The target is a bacterial acyl carrier protein: MNNFQDVWTNIVNLIADVKDVAVDDLSAETMLRTLELDSLDYVEMMVTIKRNYGITLEAELFINNPDITLGELCQHICE

The starting antibody Fv has a heavy chain (HC) and a light chain (LC), each numbered sequentially: VH: QITLKESGPTLVKPTQTLTLTCTFSGFSLSTKFLTESWIRQPPGKALEWLALIYSWLKTNNNPSLKSRLTVTKDTSKNQVVLTMTNMDPVDTATYYCARSKNLTRFDYWGQGTLVTVSS VL: DIQMTQSPSSLSTSVGDRVTITCRASQGDKKFVAWYQQKPGKAPKLLIYEAKTLYSGVASRFSGSGSGTDFTFTISSLQPEDVATYFCQQFNLNRATFGQGTKLEIK

Here is the predicted structure of the unmutated complex.
């Protein structure tokens, strides 16, 4: 059972680490695609989430939800 | 137009089981990344969150109420049902259903239904 | 157990005055606090989420801020229609926790 606020913190810190984005500028409504993550960024995110939460993020999640927001991603991980 | 409507009995005797239904309109309960919650408010007191249910039917209940609560979702009827066992007069409250987005806020609420538990 | 502690519990002030209500979280994140207005016999209405984001259709005299575990809700100029009880709320451990409320009245 994953805590939404803990997942949020890990995700935004990961994004800040791989992109030049301030954590305070990220909102639960920020669309993931606007962050311009490349293939390696997605792999790092998927690996990190699997390691930290045991959740396998399938590529189909992103393909079927192209406008997924950070909050929606975090909720998915908590479900 | 999104609306939520609570329905069920308004008077319940101690030890009985309460069943409340929330009927949603204006969106599908199968919509990803939304959750539905039950929240109660005893007269003159603070709101107390009871439980939530995710779009794929996983639930999370308030641990202080443990096994007294069961929440189910029927997406074909666009309904969420709360069952609460072993009712007691301290459970007298207005019961609300509400929708949560991103587990950050409750953006839509029903009008609430007062449930009185007394002999 | 997780607590949201609101202050003050009640407040009586004049139309046009600045109103400040605070919430302290016993633990949790300093970002995901929401503020609600509740009038007698009605469900709460969302005003502020993510500590400072104004919900759609909410008057600009309402605002929110937060630092650490302390969060502040402000009405810049009190209007007669703002008489209500105000609640803060956060999600912690995927469960919602509400403050006890602040009853706001006009002198």
């Amino acid at each position: 059972m994953n805590n939404f606020q803990d997942v949020w913190t890990n995700i935004v810190n990961l994004i800040a680490d791989v992109k030049d984005v301030a954590v305070d500028d990220l909102s639960a409504e920020t669309m993931l695609r606007t962050l311009e993550l490349d293939s390696l960024d997605y792999v790092e995110m998927m690996v990190t989430i699997k390691r930290n939460y045991g959740i396998t993020l399938e590529a189909e999640l992103f393909i079927n939800n192209p406008d997924i927001t950070l909050g929606e991603l975090c909720q998915h991980i908590c479900e | 137009q999104i609306t939520l409507k609570e329905s069920g009995p308004t008077l319940v005797k101690p030890t009985q089981t309460l069943t409340l239904t929330c009927t949603f309109s204006g969106f599908s309960l199968s919509t990803k990344f939304l959750t539905e919650s039950w929240i109660r408010q005893p007269p003159g007191k603070a709101l107390e969150w009871l439980a939530l249910i995710y779009s794929w039917l996983k639930t999370n209940n308030n641990p202080s109420l443990k096994s007294r609560l069961t929440v189910t979702k029927d997406t074909s009827k666009n309904q969420v049902v709360l069952t609460m066992t072993n009712m007691d007069p301290v459970d007298t409250a207005t019961y609300y259903c509400a929708r949560s987005k991103n587990l950050t806020r409750f953006d839509y609420w029903g009008q609430g239904t007062l449930v009185t538990v007394s002999s | 157990d997780i607590q949201m502690t609101q202050s003050p519990s009640s407040l009586s002030t004049s139309v046009g005055d600045r109103v400040t209500i605070t919430c302290r979280a016993s633990q949790g994140d300093k970002k995901f606090v929401a503020w609600y207005q509740q009038k007698p016999g009605k469900a709460p209405k969302l005003l502020i989420y993510e500590a400072k984001t104004l919900y759609s259709g909410v008057a600009s005299r309402f605002s929110g801020s937060g630092s650490g575990t302390d969060f502040t809700f402000t009405i810049s100029s009190l209007q007669p229609e703002d008489v209500a009880t105000y609640f803060c709320q956060q999600f912690n451990l995927n469960r919602a926790t509400f403050g006890q409320g602040t009853k706001l009245e006009i002198k």

Every structure here is computed, and every effect on binding is judged from a predicted interface rather than measured.

What happens when HC Trp56, in CDR-H2, changes to Ser? Computed binding goes up. The tryptophan rests against target Glu79, whereas serine hydrogen-bonds to it, and a small hydroxyl plausibly suits that acidic residue better than a bulky ring. Although HC Asn102 loses its hydrogen bond to the backbone of target Glu72, this variant becomes the parent, the design on which further replacements are made.

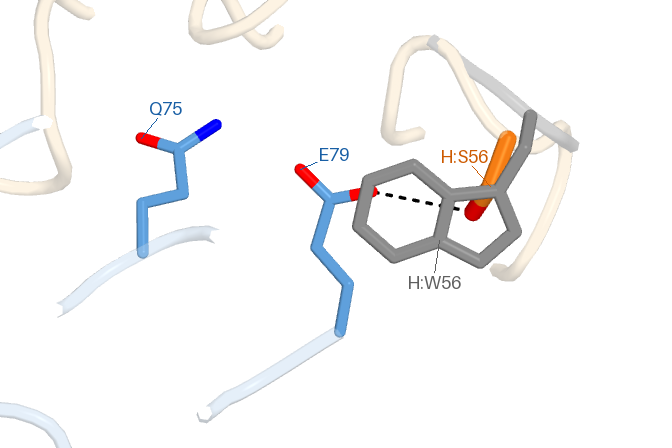
HC Trp56 to Ser, with the old side chain gray, the new one orange, and target Gln75 and Glu79 blue. Dashes in these pictures mark polar contacts in a single prediction; a bond that most other predictions lack is treated as absent in the text.

What does LC Lys31 to Thr do in CDR-L1? Computed binding holds about level, and the parent stays. Lysine lies against target Trp8 and hydrogen-bonds to the backbone of target Leu26, while threonine only grazes target Gln5. Gains elsewhere may compensate: HC Phe33 reaches target Leu61, and HC Asn102 regains its bond to target Glu72.

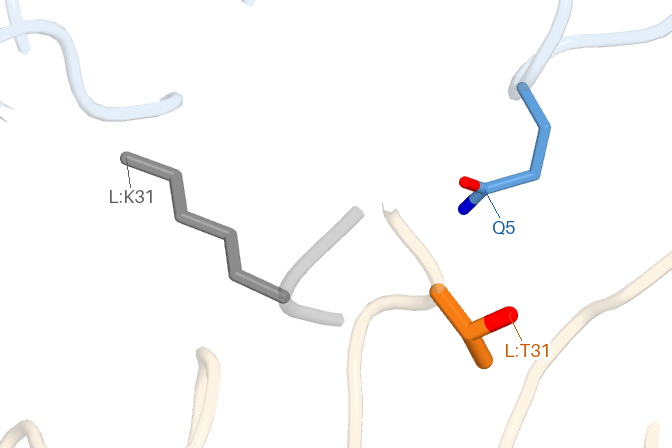
LC Lys31 to Thr near target Gln5, with the old binder overlaid on the new pose.

How does HC Phe33 to Met fare in CDR-H1? The variant is expected to be a much weaker binder. Phenylalanine nestles against target Asn65, Ile68 and Glu72, and its backbone hydrogen-bonds to target Gln75. With methionine, the antibody cannot be placed reliably, so perhaps a flexible chain is a poor substitute for the ring.

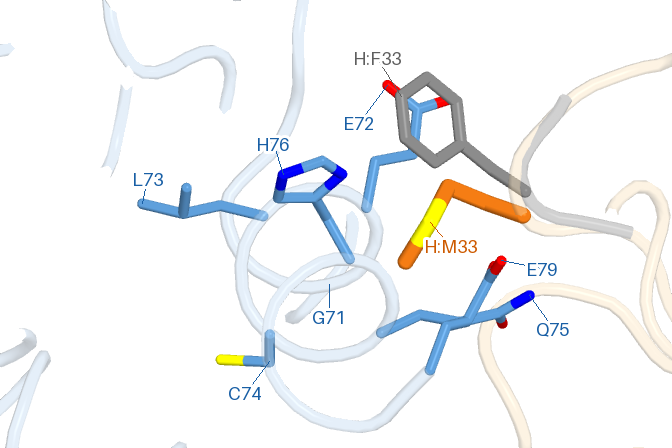
HC Phe33 to Met, overlaid on the parent's pose near target Glu72, Gln75 and His76.

What about HC Lys58 to Tyr, in CDR-H2? The modelled interface deteriorates sharply. Lysine touches target Glu79 and hydrogen-bonds to its backbone, and its positive charge probably suits this acidic end of the target chain. The tyrosine variant gives no dependable pose in which to check that idea.

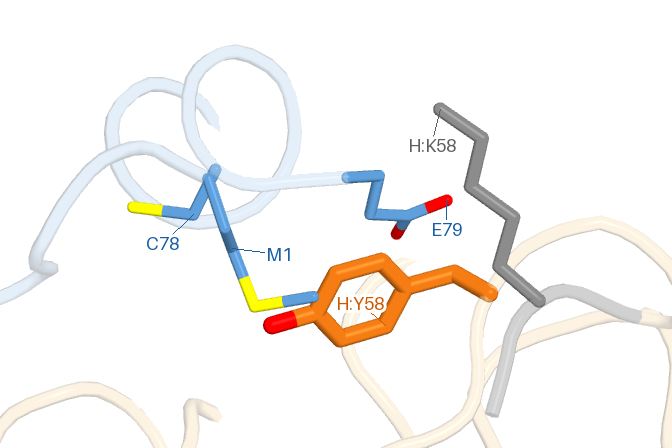
HC Lys58 to Tyr, overlaid on the parent's pose near target Met1, Cys78 and Glu79.

What comes of changing LC Phe32 to Tyr, in CDR-L1? Computed binding falls steeply. Phenylalanine fits against target Phe4, Trp8 and Ala28, but tyrosine keeps only the tryptophan contact. LC Lys31 also leaves target Trp8, and hydrogen bonds vanish between LC Glu50 and target Ser27 and between LC Phe91 and target Gln5. This hydrophobic patch seems to accommodate the added hydroxyl poorly.

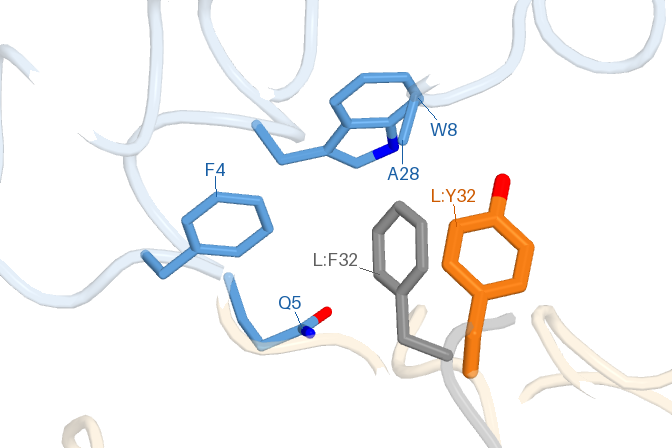
LC Phe32 to Tyr beside target Phe4, Gln5, Trp8 and Ala28.

How does the design respond to HC Tyr54 to Ser, in CDR-H2? A far weaker binder is expected. Tyrosine lies across target Gln75 and Glu79, a surface that serine is probably too small to cover. The variant's placement is too uncertain for new contacts to be read.

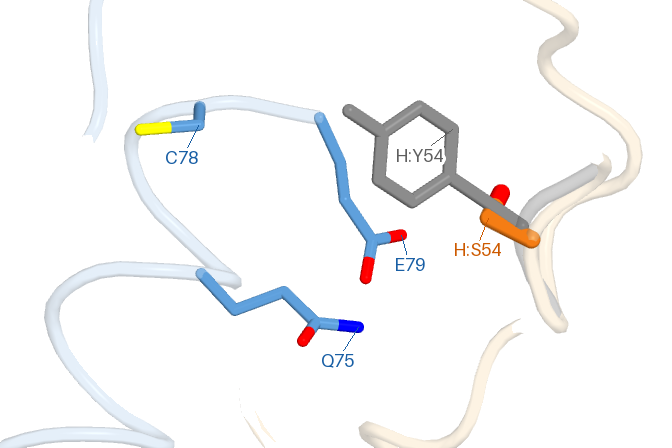
HC Tyr54 to Ser, overlaid on the parent's pose near target Gln75, Cys78 and Glu79.

And HC Tyr54 to Asp? Computed binding drops a long way. The antibody adopts a different pose, with aspartate against target Ser27 and close to the like charge of target Glu29. Losing the ring and bringing an acid toward target Glu79 may both disfavor the original arrangement.

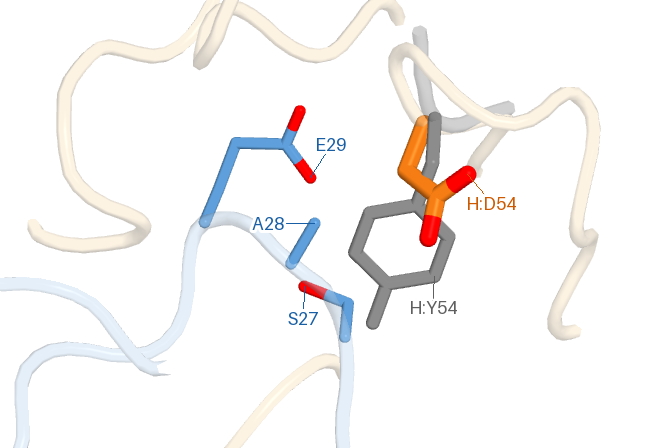
HC Tyr54 to Asp near target Ser27, Ala28 and Glu29, with the old binder overlaid on the new pose.

Where does HC Phe33 to Val lead? The modelled interface deteriorates badly, and no trustworthy pose emerges. Valine is hydrophobic but short, and presumably cannot span target Asn65, Ile68 and Glu72 as the ring does.

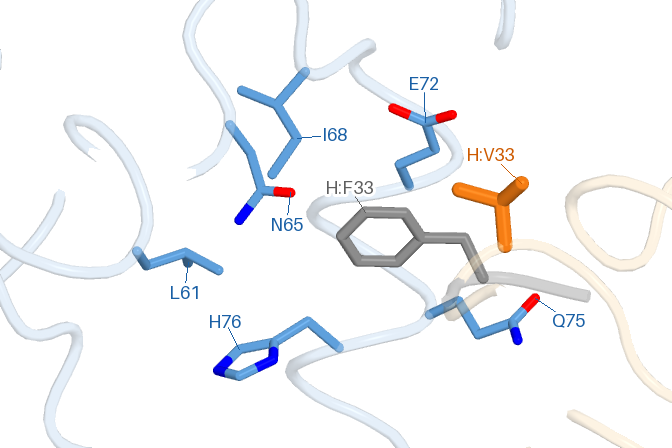
HC Phe33 to Val, overlaid on the parent's pose near target Asn65, Ile68 and Glu72.

What about LC Lys30 to Asn, in CDR-L1? The modelled interface improves. Lysine merely brushes target Gln5 and Thr9, while asparagine settles against target Trp8 and hydrogen-bonds to target Thr9. A compact amide appears to fit this helix better than a long, charged chain. The replacement joins HC Ser56 in the new parent.

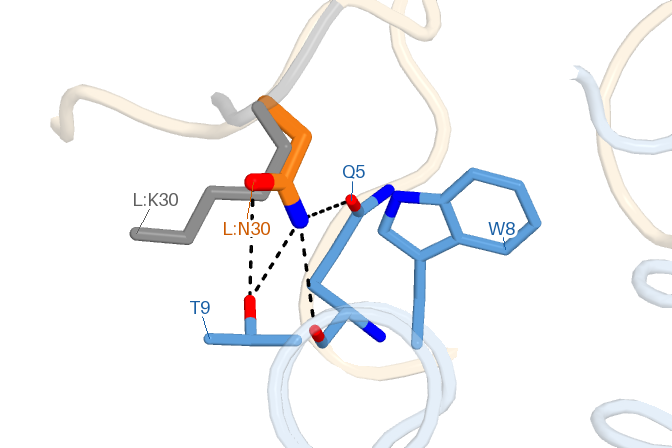
LC Lys30 to Asn beside target Gln5, Trp8 and Thr9.

What does HC Tyr54 to Lys do? Computed binding goes down. Lysine keeps contact with target Glu79 and hydrogen-bonds to the backbone of target Cys78, while HC Thr35 gains a bond to target Gln75. These additions apparently fail to repay the loss of the ring's packing against that glutamine.

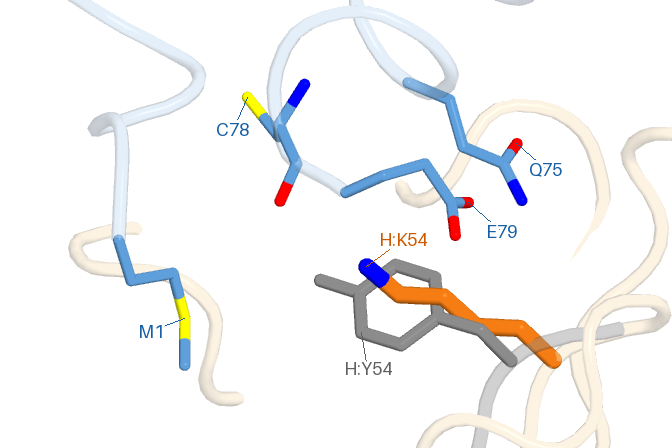
HC Tyr54 to Lys among target Met1, Gln75, Cys78 and Glu79.

How does HC Tyr54 to Arg compare with the parent? It is expected to be a weaker binder. Arginine touches target Met1 and Glu79 but leaves target Gln75, to which HC Phe33 and HC Asn102 lose their backbone hydrogen bonds, despite gaining some packing. The bond from LC Asp29 to target Gln5 also goes. Positive charge seems no substitute for the aromatic ring.

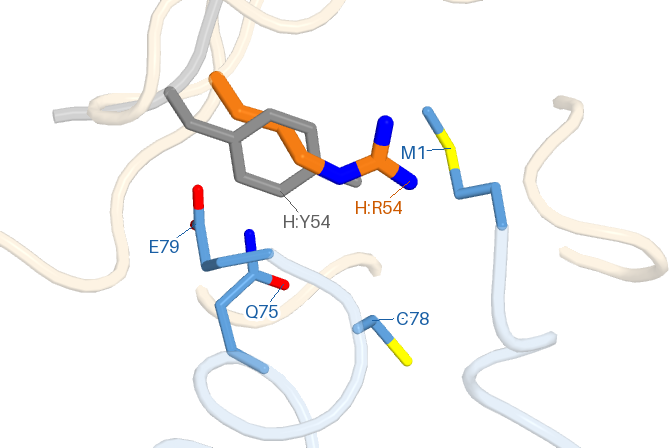
HC Tyr54 to Arg among target Met1, Gln75, Cys78 and Glu79.

What follows from HC Phe33 to Ile? This trial brings a large fall in computed binding. Isoleucine retains the contact with target Glu72 and the backbone bond to target Gln75, but misses target Asn65 and Ile68, suggesting that hydrophobicity without reach is insufficient. LC Asp29 also loses its bond to target Gln5, and LC Asn30 leaves target Trp8.

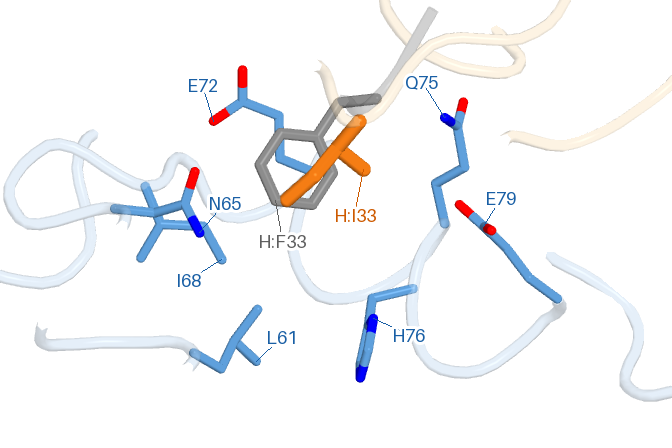
HC Phe33 to Ile near target Asn65, Ile68, Glu72 and Gln75.

What is the effect of LC Glu50 to Arg, in CDR-L2? The modelled interface deteriorates greatly. Glutamate hydrogen-bonds to target Ser27 and the backbone of target Ala28. Arginine instead forms salt bridges with target Asp17 and Glu44 in a different pose, possibly because the original site needs a hydrogen-bond acceptor.

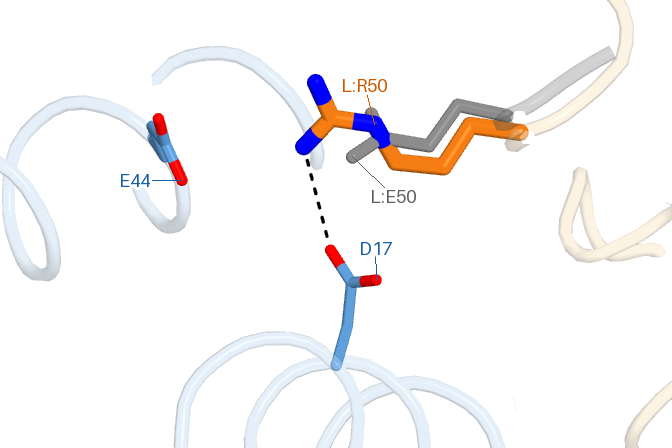
LC Glu50 to Arg near target Asp17 and Glu44, with the old binder overlaid on the new pose.

How does LC Phe91 to Asn play out in CDR-L3? Computed binding is essentially unchanged, so the parent is kept. Phenylalanine's backbone hydrogen-bonds to target Gln5, whereas asparagine finds no lasting partner. HC Lys58, LC Asp29 and LC Asn30 also shed contacts, which leaves the even result unexplained.

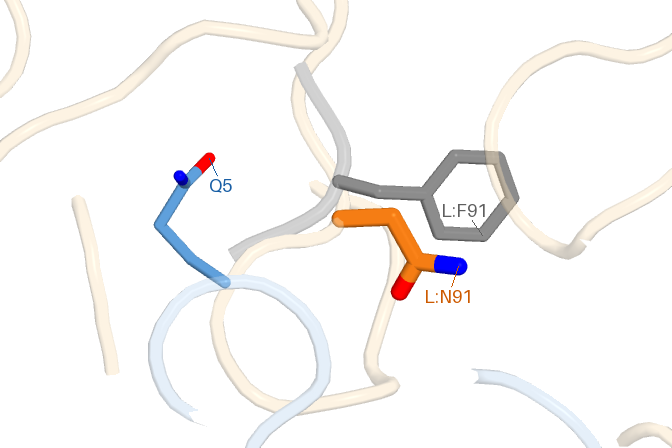
LC Phe91 to Asn beside target Gln5.

What happens with HC Leu34 to Gln, in CDR-H1? The variant is expected to bind about as well as the parent and is not carried forward. Leucine skims target Gln75, while glutamine bonds to it through its own backbone. HC Ser55 and the backbone of HC Ser56 gain bonds to target Glu79, so extra hydrogen bonds need not raise predicted affinity.

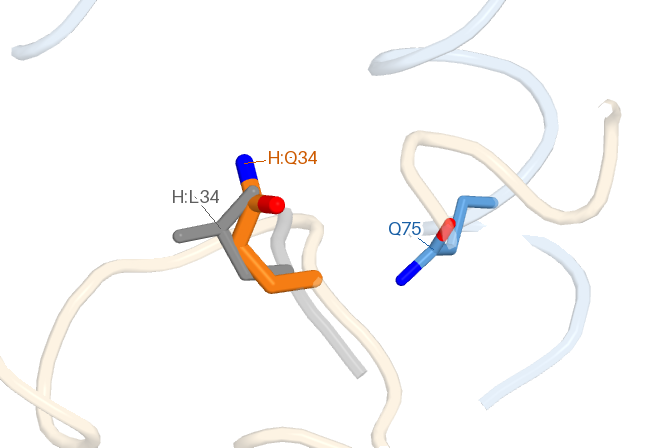
HC Leu34 to Gln beside target Gln75.

And HC Phe33 to Leu? Computed binding declines. Leucine preserves the contacts with target Asn65, Ile68, Glu72 and Gln75. Elsewhere, HC Asn102 picks up target Ala28 and Glu29, while HC Lys58 stops resting on target Glu79. The contacts do not clearly explain the decline, though a flat ring may fill the site better.

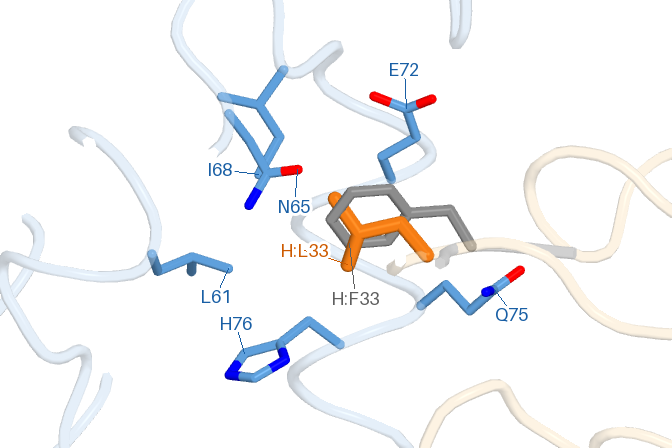
HC Phe33 to Leu near target Asn65, Ile68, Glu72 and Gln75.

Where does LC Leu93 to Asn, in CDR-L3, lead? The variant is expected to be a stronger binder and becomes the parent. Either residue makes only glancing contact with target Asn3, so the benefit may be indirect. HC Asn102 gains a hydrogen bond to target Glu29, and LC Phe91 meets target Phe4, although LC Asn94 loses its bond to that target residue's backbone.

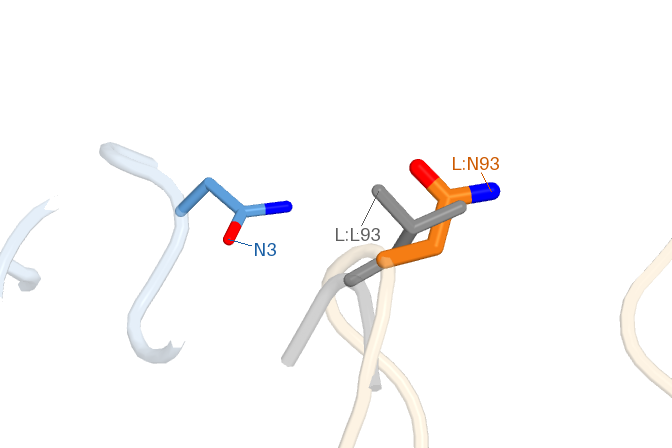
LC Leu93 to Asn beside target Asn3.

What does HC Phe33 to Val do in this parent? The modelled interface deteriorates, though less severely than in the earlier valine trial. Valine holds on to target Glu72 and the backbone bond to target Gln75, but loses target Asn65 and Ile68, again suggesting too short a reach. The bond from HC Asn102 to target Glu29 disappears too.

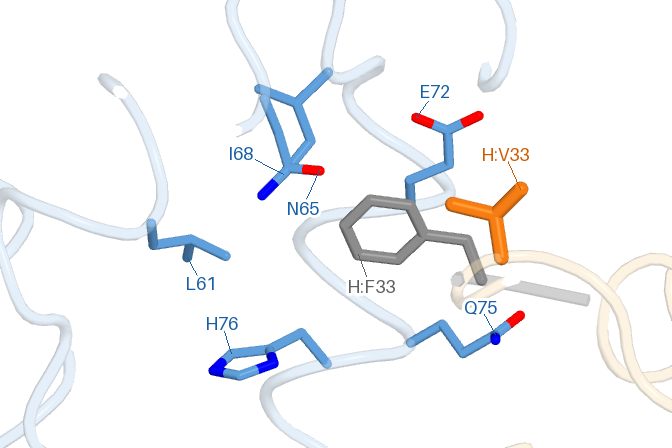
HC Phe33 to Val near target Asn65, Ile68, Glu72 and Gln75.

The best design overall combines HC Trp56 to Ser, LC Lys30 to Asn and LC Leu93 to Asn. Its interface is confidently predicted, and it is expected to be a much stronger binder than the start: VH: QITLKESGPTLVKPTQTLTLTCTFSGFSLSTKFLTESWIRQPPGKALEWLALIYSSLKTNNNPSLKSRLTVTKDTSKNQVVLTMTNMDPVDTATYYCARSKNLTRFDYWGQGTLVTVSS VL: DIQMTQSPSSLSTSVGDRVTITCRASQGDNKFVAWYQQKPGKAPKLLIYEAKTLYSGVASRFSGSGSGTDFTFTISSLQPEDVATYFCQQFNNNRATFGQGTKLEIK

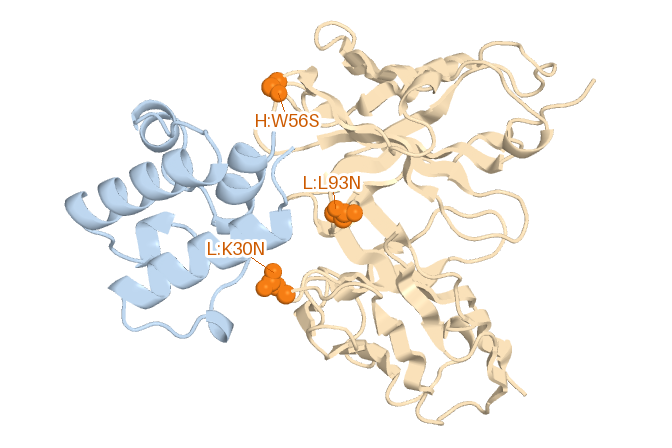
The final complex, with the target pale blue, the binder pale orange and side chains that differ from the start as orange spheres.

Against this target, the predictions favor aromatic anchors: HC Phe33 against target Asn65, Ile68 and Glu72, HC Tyr54 across target Gln75 and Glu79, and LC Phe32 on target Phe4, Trp8 and Ala28. HC Leu103 and Thr104 also cover target Phe4, and HC Lys101 and Arg105 form salt bridges with target Glu29, though no trial tests those positions.

Around the anchors, the predictions favor well-matched polar side chains: HC Ser56 and Lys58 at target Glu79, LC Asn30 at target Trp8 and Thr9, LC Glu50 at target Ser27 and Ala28, and LC Asn93 at the rim. LC positions 31 and 91 and HC position 34 tolerate the replacements tried. The predictions argue against giving up the ring at HC 33 or 54, adding a hydroxyl at LC 32, putting tyrosine at HC 58, or reversing the charge at LC 50.